Scientist: What surface does this minibinder cover on its target, the tRNA(adenine(34)) deaminase from Entomoplasmataceae?

The target is: MFKDSILKTQICLLTNDVPVYSCIFENNTIISEGVNNKEKELKVSGHAEINAINKAFKLLKTTNLKKYNLYTTLEPCEMCYQAIKQAKINKVYYLLENEKFGYKSKLSINEKSINLIKIENEFQKETYSKILNNFFQKNRQKNNN

The starting binder is: MSAPEKADMLIEEFVNVVERNGGRLSRRDYRRLYRMFLKAGIDTGHKEIFMQIFDTAVHLLVQ

Modelled complex:
Amino acid sequence: MFKDSILKTQICLLTNDVPVYSCIFENNTIISEGVNNKEKELKVSGHAEINAINKAFKLLKTTNLKKYNLYTTLEPCEMCYQAIKQAKINKVYYLLENEKFGYKSKLSINEKSINLIKIENEFQKETYSKILNNFFQKNRQKNNN
Amino acid sequence: MSAPEKADMLIEEFVNVVERNGGRLSRRDYRRLYRMFLKAGIDTGHKEIFMQIFDTAVHLLVQ
């Protein structure tokens, strides 16, 4: 169901956005998709998760997504975690842990209303990790000094 | 067609080319994919990213 997600993250690179893909789904059916576009749109909320949620709101004509799940390639940051809660989503599947920003997510976890489920696939995790690390390496070179 | 639909069509076509040709890229397929890439609003300076997407598709889909 999610095999193209890693490829879709790379569209973010065209606009120097962090390569992240998310979708809203029910059972095995994708309802909506989003990629990170913060830099493209100049919006702090331009995260894949929020884009997928907002698109699902419009398509389904509701702001209550409790019947649906979210998949994202990267573990949500604190902002996206709170957006997911506001959308009433109870399950989130992710491929790669967000070590850099997971620390801030822990400060919000005391509420523990969302079930975060890690997808176990080492081949896909390694492939995606290389794409993400390469992006941050290039941006570190630009931002040093 | 909306911008998200264009991006999905591009990715689907990368997958189709890789599954059909096993990681070989004919001149005809290269030109067609590159034209689709440009029509998605991507300027000519992104050729390296185009090749990275193709190589990633080969890595993920060809064993």

Colleague: Mostly one face of a helix, where the target's hydrophobic Leu7, Ile11 and Leu14 sit beside polar Lys8 and Gln10, plus Phe123 and Thr127 nearby. Binder helices 1 and 3 do most of the covering. All structures and outcomes here are computed, with no measured affinities behind them.

Scientist: Is the binder's Asn16Ser variant a gain, a loss or neutral for binding?

Colleague: Neutral, by prediction. Neither side chain at this helix 1 position keeps contact with the target, so the starting binder remains the parent sequence.

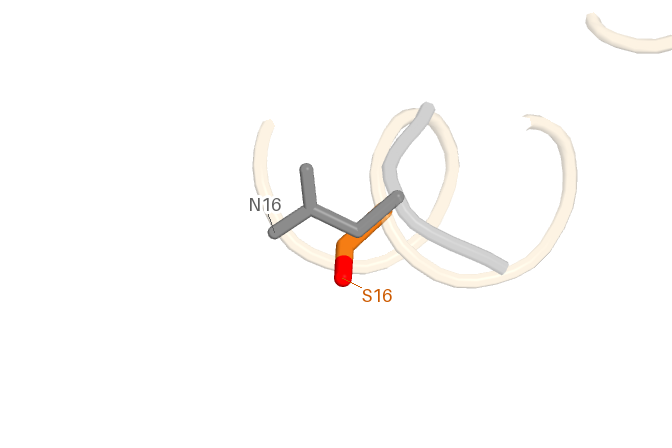
Asn16Ser, with the old side chain gray and the new one orange; target residues, otherwise blue, are too distant to appear. Each close-up shows one of several predicted models, with close polar atoms joined by dashes; the discussion ignores those that don't recur across predictions.

Scientist: Would Asp8Tyr with Glu48Asp bind more weakly than the parent sequence, or more strongly?

Colleague: Far more strongly, the predictions say. On helix 1, Asp8 pairs with the target's Lys8 but sits near its negative Glu33. Tyrosine instead packs against both, plus the target's Ile11 and Val35. On helix 3, Asp48 gains a salt bridge to target Lys138 where Glu48 has no lasting contact. Either mutation could help, and both carry forward.

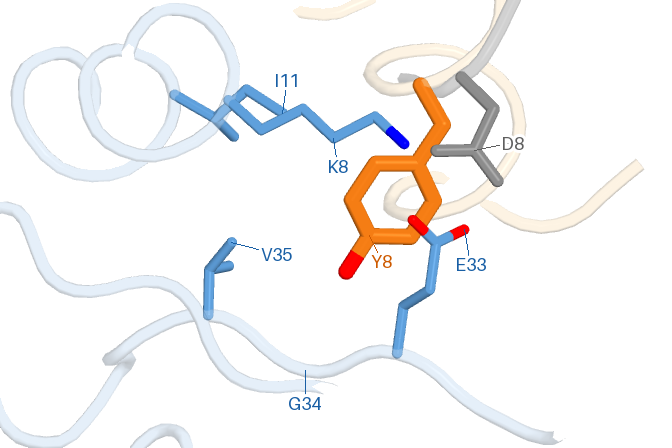
Asp8Tyr beside target Lys8, Ile11, Glu33 and Val35.

Scientist: What's the binding verdict on Tyr8Ile?

Colleague: Unfavorable: weaker predicted binding. Isoleucine touches the same target residues, and binder Glu12 even gains a salt bridge to target Lys8, so the contacts don't explain the loss.

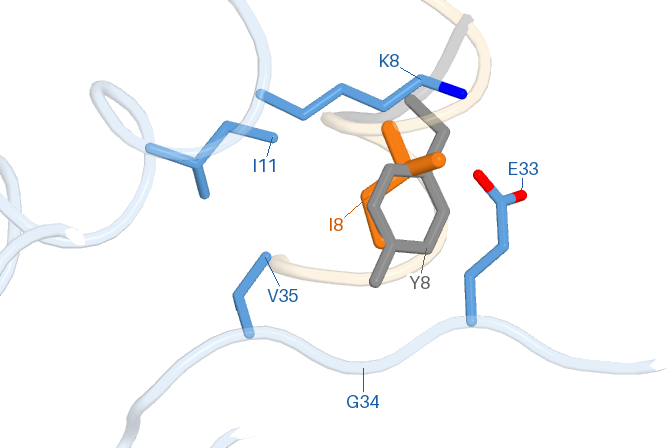
Tyr8Ile beside target Lys8, Ile11, Glu33 and Val35.

Scientist: What are Tyr8Ile, Ile53Val and Ala57Met together likely to do?

Colleague: They're expected to diminish binding greatly. Position 8 keeps only the target's Ile11, while on helix 3 the smaller Val53 and larger Met57 still meet target Gln10 and Leu7, respectively. Other contacts shift toward target Leu14, suggesting that the resized side chains make the binder sit differently.

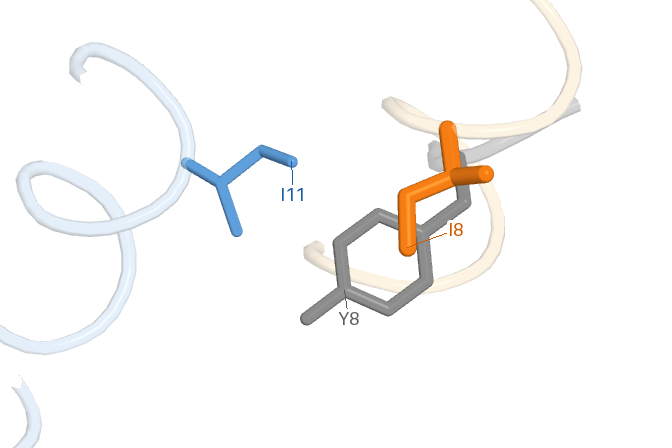
Tyr8Ile near target Ile11, with the old binder laid onto the new pose.

Scientist: Does combining Tyr8Arg, Phe37Tyr and Leu60Met do anything to binding?

Colleague: Yes, it sharply weakens predicted binding. Arg8 gives up tyrosine's broad packing and only grazes target Ile11. Tyr37, on helix 2, keeps target Leu14, while Met60, on helix 3, trades target Leu7 for Phe123. The lost packing may matter, but no mutation is isolated.

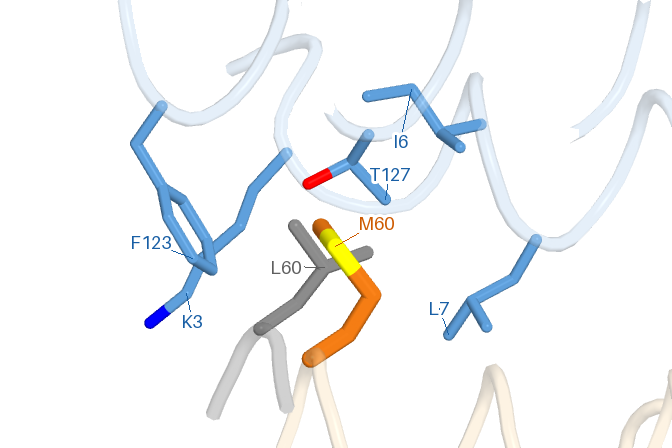
Leu60Met among target Ile6, Leu7, Phe123 and Thr127.

Scientist: Suppose someone swaps in Thr56Val. Is that an upgrade?

Colleague: No, more of a wash in the model. Valine has threonine's shape without its hydroxyl, so this helix 3 position loses a hydrogen bond to the target's Gln10, keeps Leu7 and adds Ile131. New hydrophobic contact may offset the lost bond.

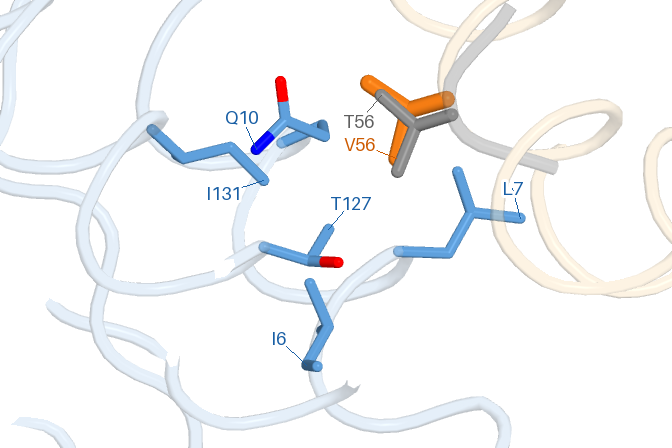
Thr56Val near target Leu7, Gln10 and Ile131.

Scientist: How would you label Glu19Gln with Thr56Leu: gain, loss or neutral?

Colleague: Neutral, as computed. Gln19, on helix 1, loses the salt bridge to target Lys3. Leu56 cannot hydrogen-bond through its side chain, but rests against target Leu7, Gln10 and Ile131. Neither polar link seems essential, and the parent sequence stands.

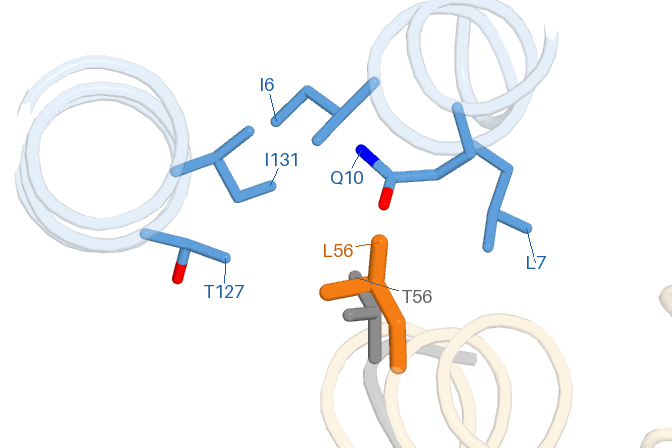
Thr56Leu near target Leu7, Gln10 and Ile131.

Scientist: Would Ile11Tyr make binding weaker or stronger?

Colleague: Stronger, by prediction, and it joins the parent sequence. This helix 1 position keeps the target's Leu7 and Lys8 but loses its Ile11. Binder Ala3, Pro4 and Phe50 now reach target Leu14, while binder Tyr8 leaves target Glu33 and Val35. The benefit may come from that resettling more than from the ring itself.

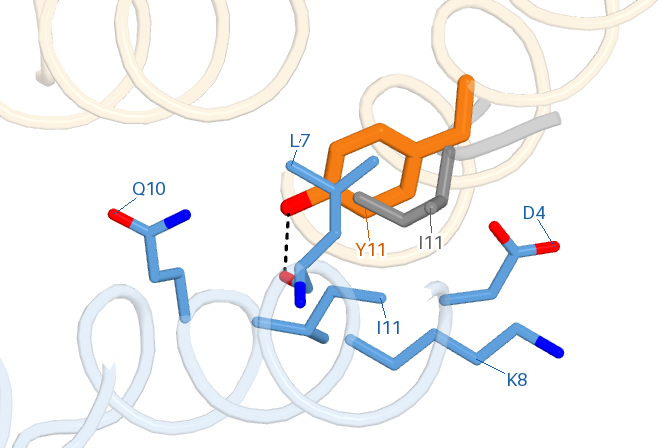
Ile11Tyr facing target Leu7, Lys8 and Ile11.

Scientist: What's the verdict on Ala3Gly, Leu60Ala and Leu61Met?

Colleague: Unfavorable: much weaker modelled binding. Gly3 hardly reaches target Leu14. Ala60 meets only target Leu7, where leucine spans Ile6, Phe123 and Thr127, and Met61 moves from target Lys3 to Leu7. Trimming side chains plausibly leaves hydrophobic surface uncovered at both ends of the site.

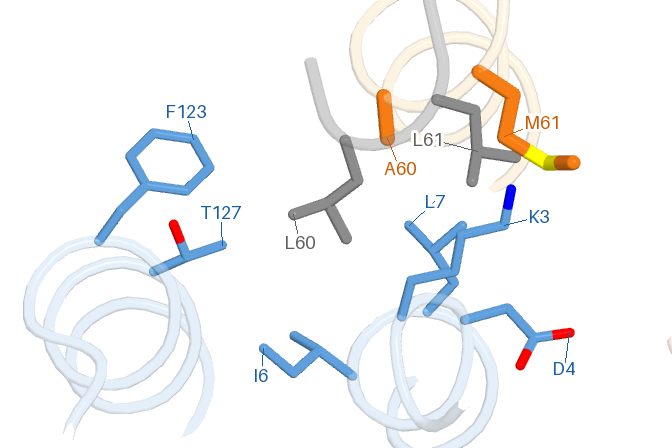
Leu60Ala and Leu61Met with target Lys3, Ile6, Leu7, Phe123 and Thr127.

Scientist: What's Ala57Gly with Leu61Lys likely to do?

Colleague: Diminish binding, according to the model. Lys61 exchanges packing against the target's Lys3 for Leu7 and a salt bridge to Asp4, but Gly57 lacks the methyl that rests on target Leu7. Glycine also tends to destabilize helices, which could outweigh the new charge pair.

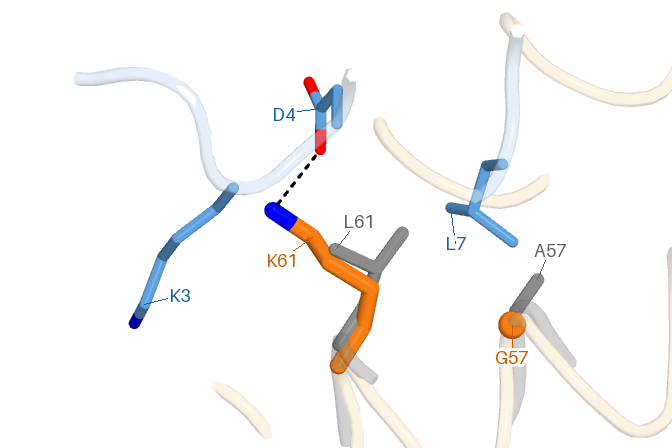
Ala57Gly and Leu61Lys with target Lys3, Asp4 and Leu7.

Scientist: Do Ala3Met, Ala7Phe and Ile53Asn together affect binding at all?

Colleague: Yes, predicted binding weakens severely. In the parent sequence, Ala3 meets target Leu14, Ala7 skims target Ile11 and Leu14, and Ile53 lies against target Gln10. The variant cannot be placed reliably, so crowding from the bulkier residues, or poorer packing from polar asparagine, is only a guess.

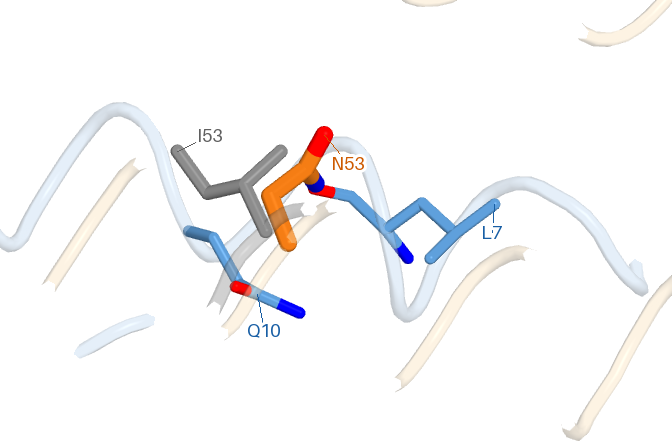
Ile53Asn with target Leu7 and Gln10.

Scientist: Suppose Gln52His, His59Tyr and Leu61Tyr go into helix 3. An upgrade?

Colleague: No, a large predicted downgrade. His52 loses glutamine's hydrogen bond to target Gln10. Tyr59 retains target Phe123, and Tyr61 retains target Lys3 while adding hydrogen bonding to Asp4. These contacts don't account for so large a drop.

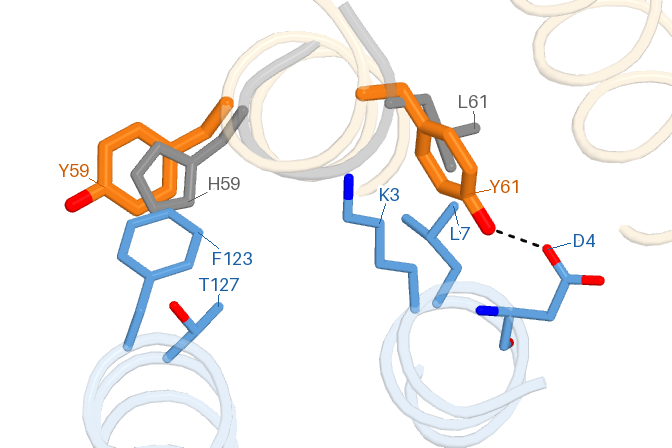
His59Tyr and Leu61Tyr with target Lys3, Asp4, Phe123 and Thr127.

Scientist: Gain, loss or neutral for Tyr8His with Leu60Tyr?

Colleague: A computed loss. His8 keeps the target's Ile11 but lets go of Lys8. Tyr60 hydrogen-bonds to target Thr127 and keeps Phe123, but trades Ile6 for Leu7. The added bond may not repay the altered packing.

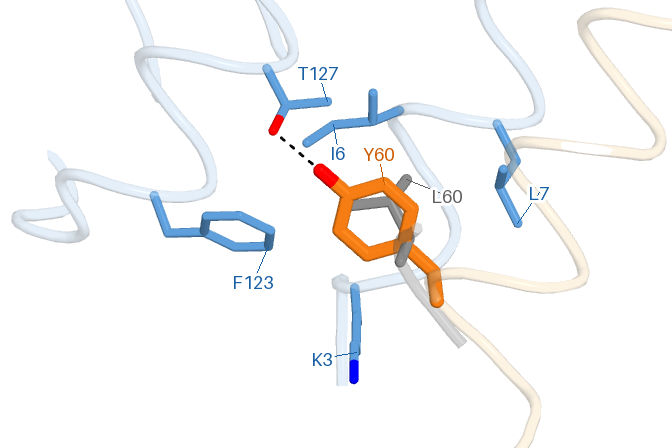
Leu60Tyr among target Ile6, Leu7, Phe123 and Thr127.

Scientist: Would Pro4Glu, Tyr11Ile and Asn16Ser give weaker or stronger binding?

Colleague: Much stronger, by prediction, and all three carry forward. Early in helix 1, Pro4 touches only the target's Leu14, whereas Glu4 also packs against Ile11 and Thr15 and forms a salt bridge with Lys40. The restored binder Ile11 regains target Ile11, and Ser16 still has no steady partner. Glutamate seems suited here, with a carbon stem for packing and a charged tip for lysine, though it isn't tested alone.

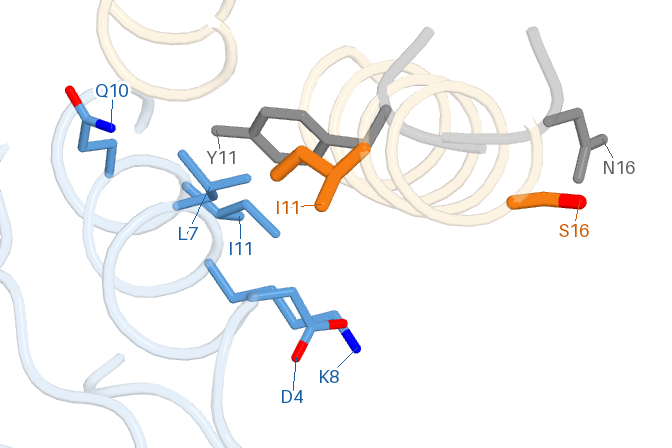
Tyr11Ile and Asn16Ser, shown with target Leu7, Lys8 and Ile11.

Scientist: What's the verdict on Tyr8Arg, Gln52Glu and His59Leu?

Colleague: Indifferent: no real predicted change. Tyr8 now hydrogen-bonds to target Glu33, and arginine substitutes a salt bridge, though close to the target's positive Lys8. Glu52 loses the hydrogen bond to target Gln10, and Leu59 loses the one to target Thr127 while keeping Phe123. The changes may be minor or may cancel.

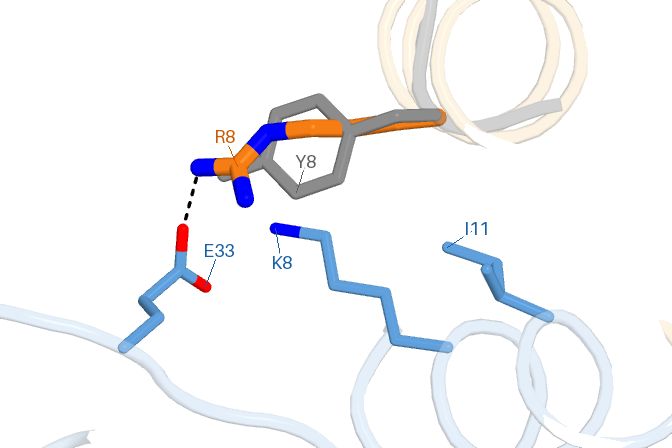
Tyr8Arg beside target Lys8, Ile11 and Glu33.

Scientist: What's Tyr8Glu with Gln52Glu likely to do?

Colleague: Next to nothing, the model suggests, so the parent sequence stays. Glu8 packs only against target Ile11 and sits near the like-charged Glu33, while Glu52 again loses the bond to target Gln10. Binder Leu60 gains target Leu7, but the contacts don't fully explain this tolerance.

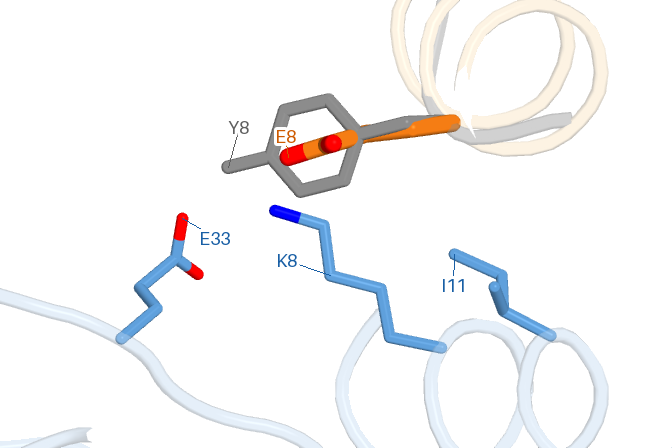
Tyr8Glu beside target Lys8, Ile11 and Glu33.

Scientist: Do Glu12Met, Ile49Ala and Ala57Lys do anything to binding?

Colleague: Yes, they greatly weaken it in the prediction, leaving no trustworthy arrangement of the complex. They remove Glu12's charge opposite target Lys8, shrink helix 3's Ile49 over target Leu13 and Leu14, and put a long, charged side chain where Ala57 meets target Leu7. Any of these could contribute.

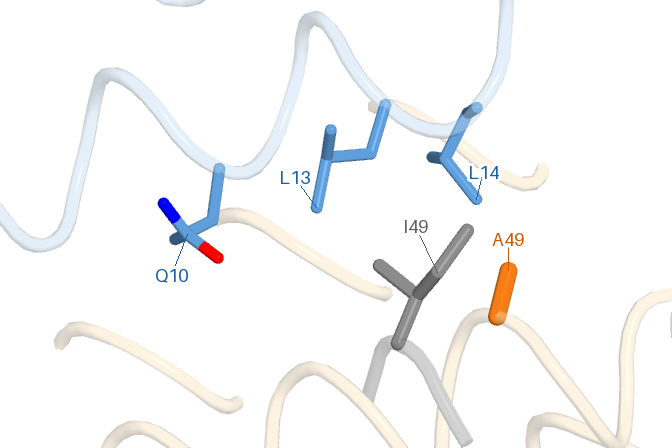
Ile49Ala with target Gln10, Leu13 and Leu14.

Scientist: Which design comes out best overall?

Colleague: The one carrying Pro4Glu, Asp8Tyr, Asn16Ser and Glu48Asp. Its interface is confidently modelled, and it is predicted to bind far better than the start.

Its sequence is: MSAEEKAYMLIEEFVSVVERNGGRLSRRDYRRLYRMFLKAGIDTGHKDIFMQIFDTAVHLLVQ

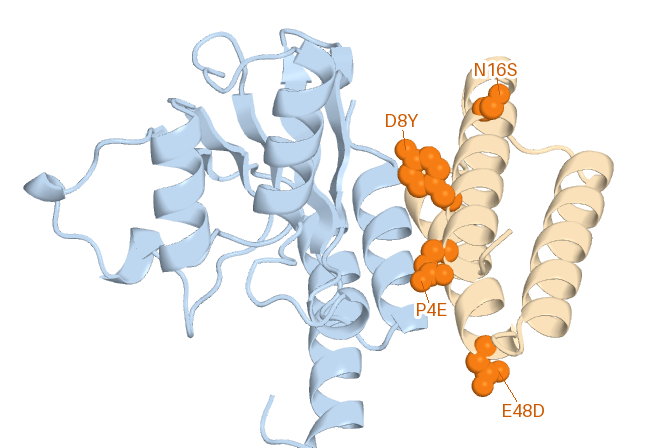
The final complex, with the target pale blue, the binder pale orange and side chains that differ from the start as orange spheres.

Scientist: So what does this target want from a binder?

Colleague: The predictions favor close hydrophobic cover with polar partners at the edges. On helix 1, that means Glu4 reaching target Lys40, Tyr8 lying across target Lys8, Ile11 and Glu33, and a large hydrophobic residue at position 11. The best design has isoleucine there, although tyrosine wins as a single mutation. At position 8, tyrosine beats isoleucine, but arginine and glutamate are tolerated in some combinations.

On helix 3, they favor Ile49 over target Leu13 and Leu14, Ile53 against target Gln10, a small Ala57 on target Leu7, and Leu60 among target Ile6, Phe123 and Thr127. Hydrogen bonds from binder positions 52, 56 and 59 appear replaceable.

They argue against replacing Ala57 or Leu60, shrinking Ile49 or Ile53, or enlarging Ala3 and Ala7, though that evidence comes entirely from combined mutations. A new hydrogen bond or salt bridge is no assurance of better predicted binding when the packing around it changes.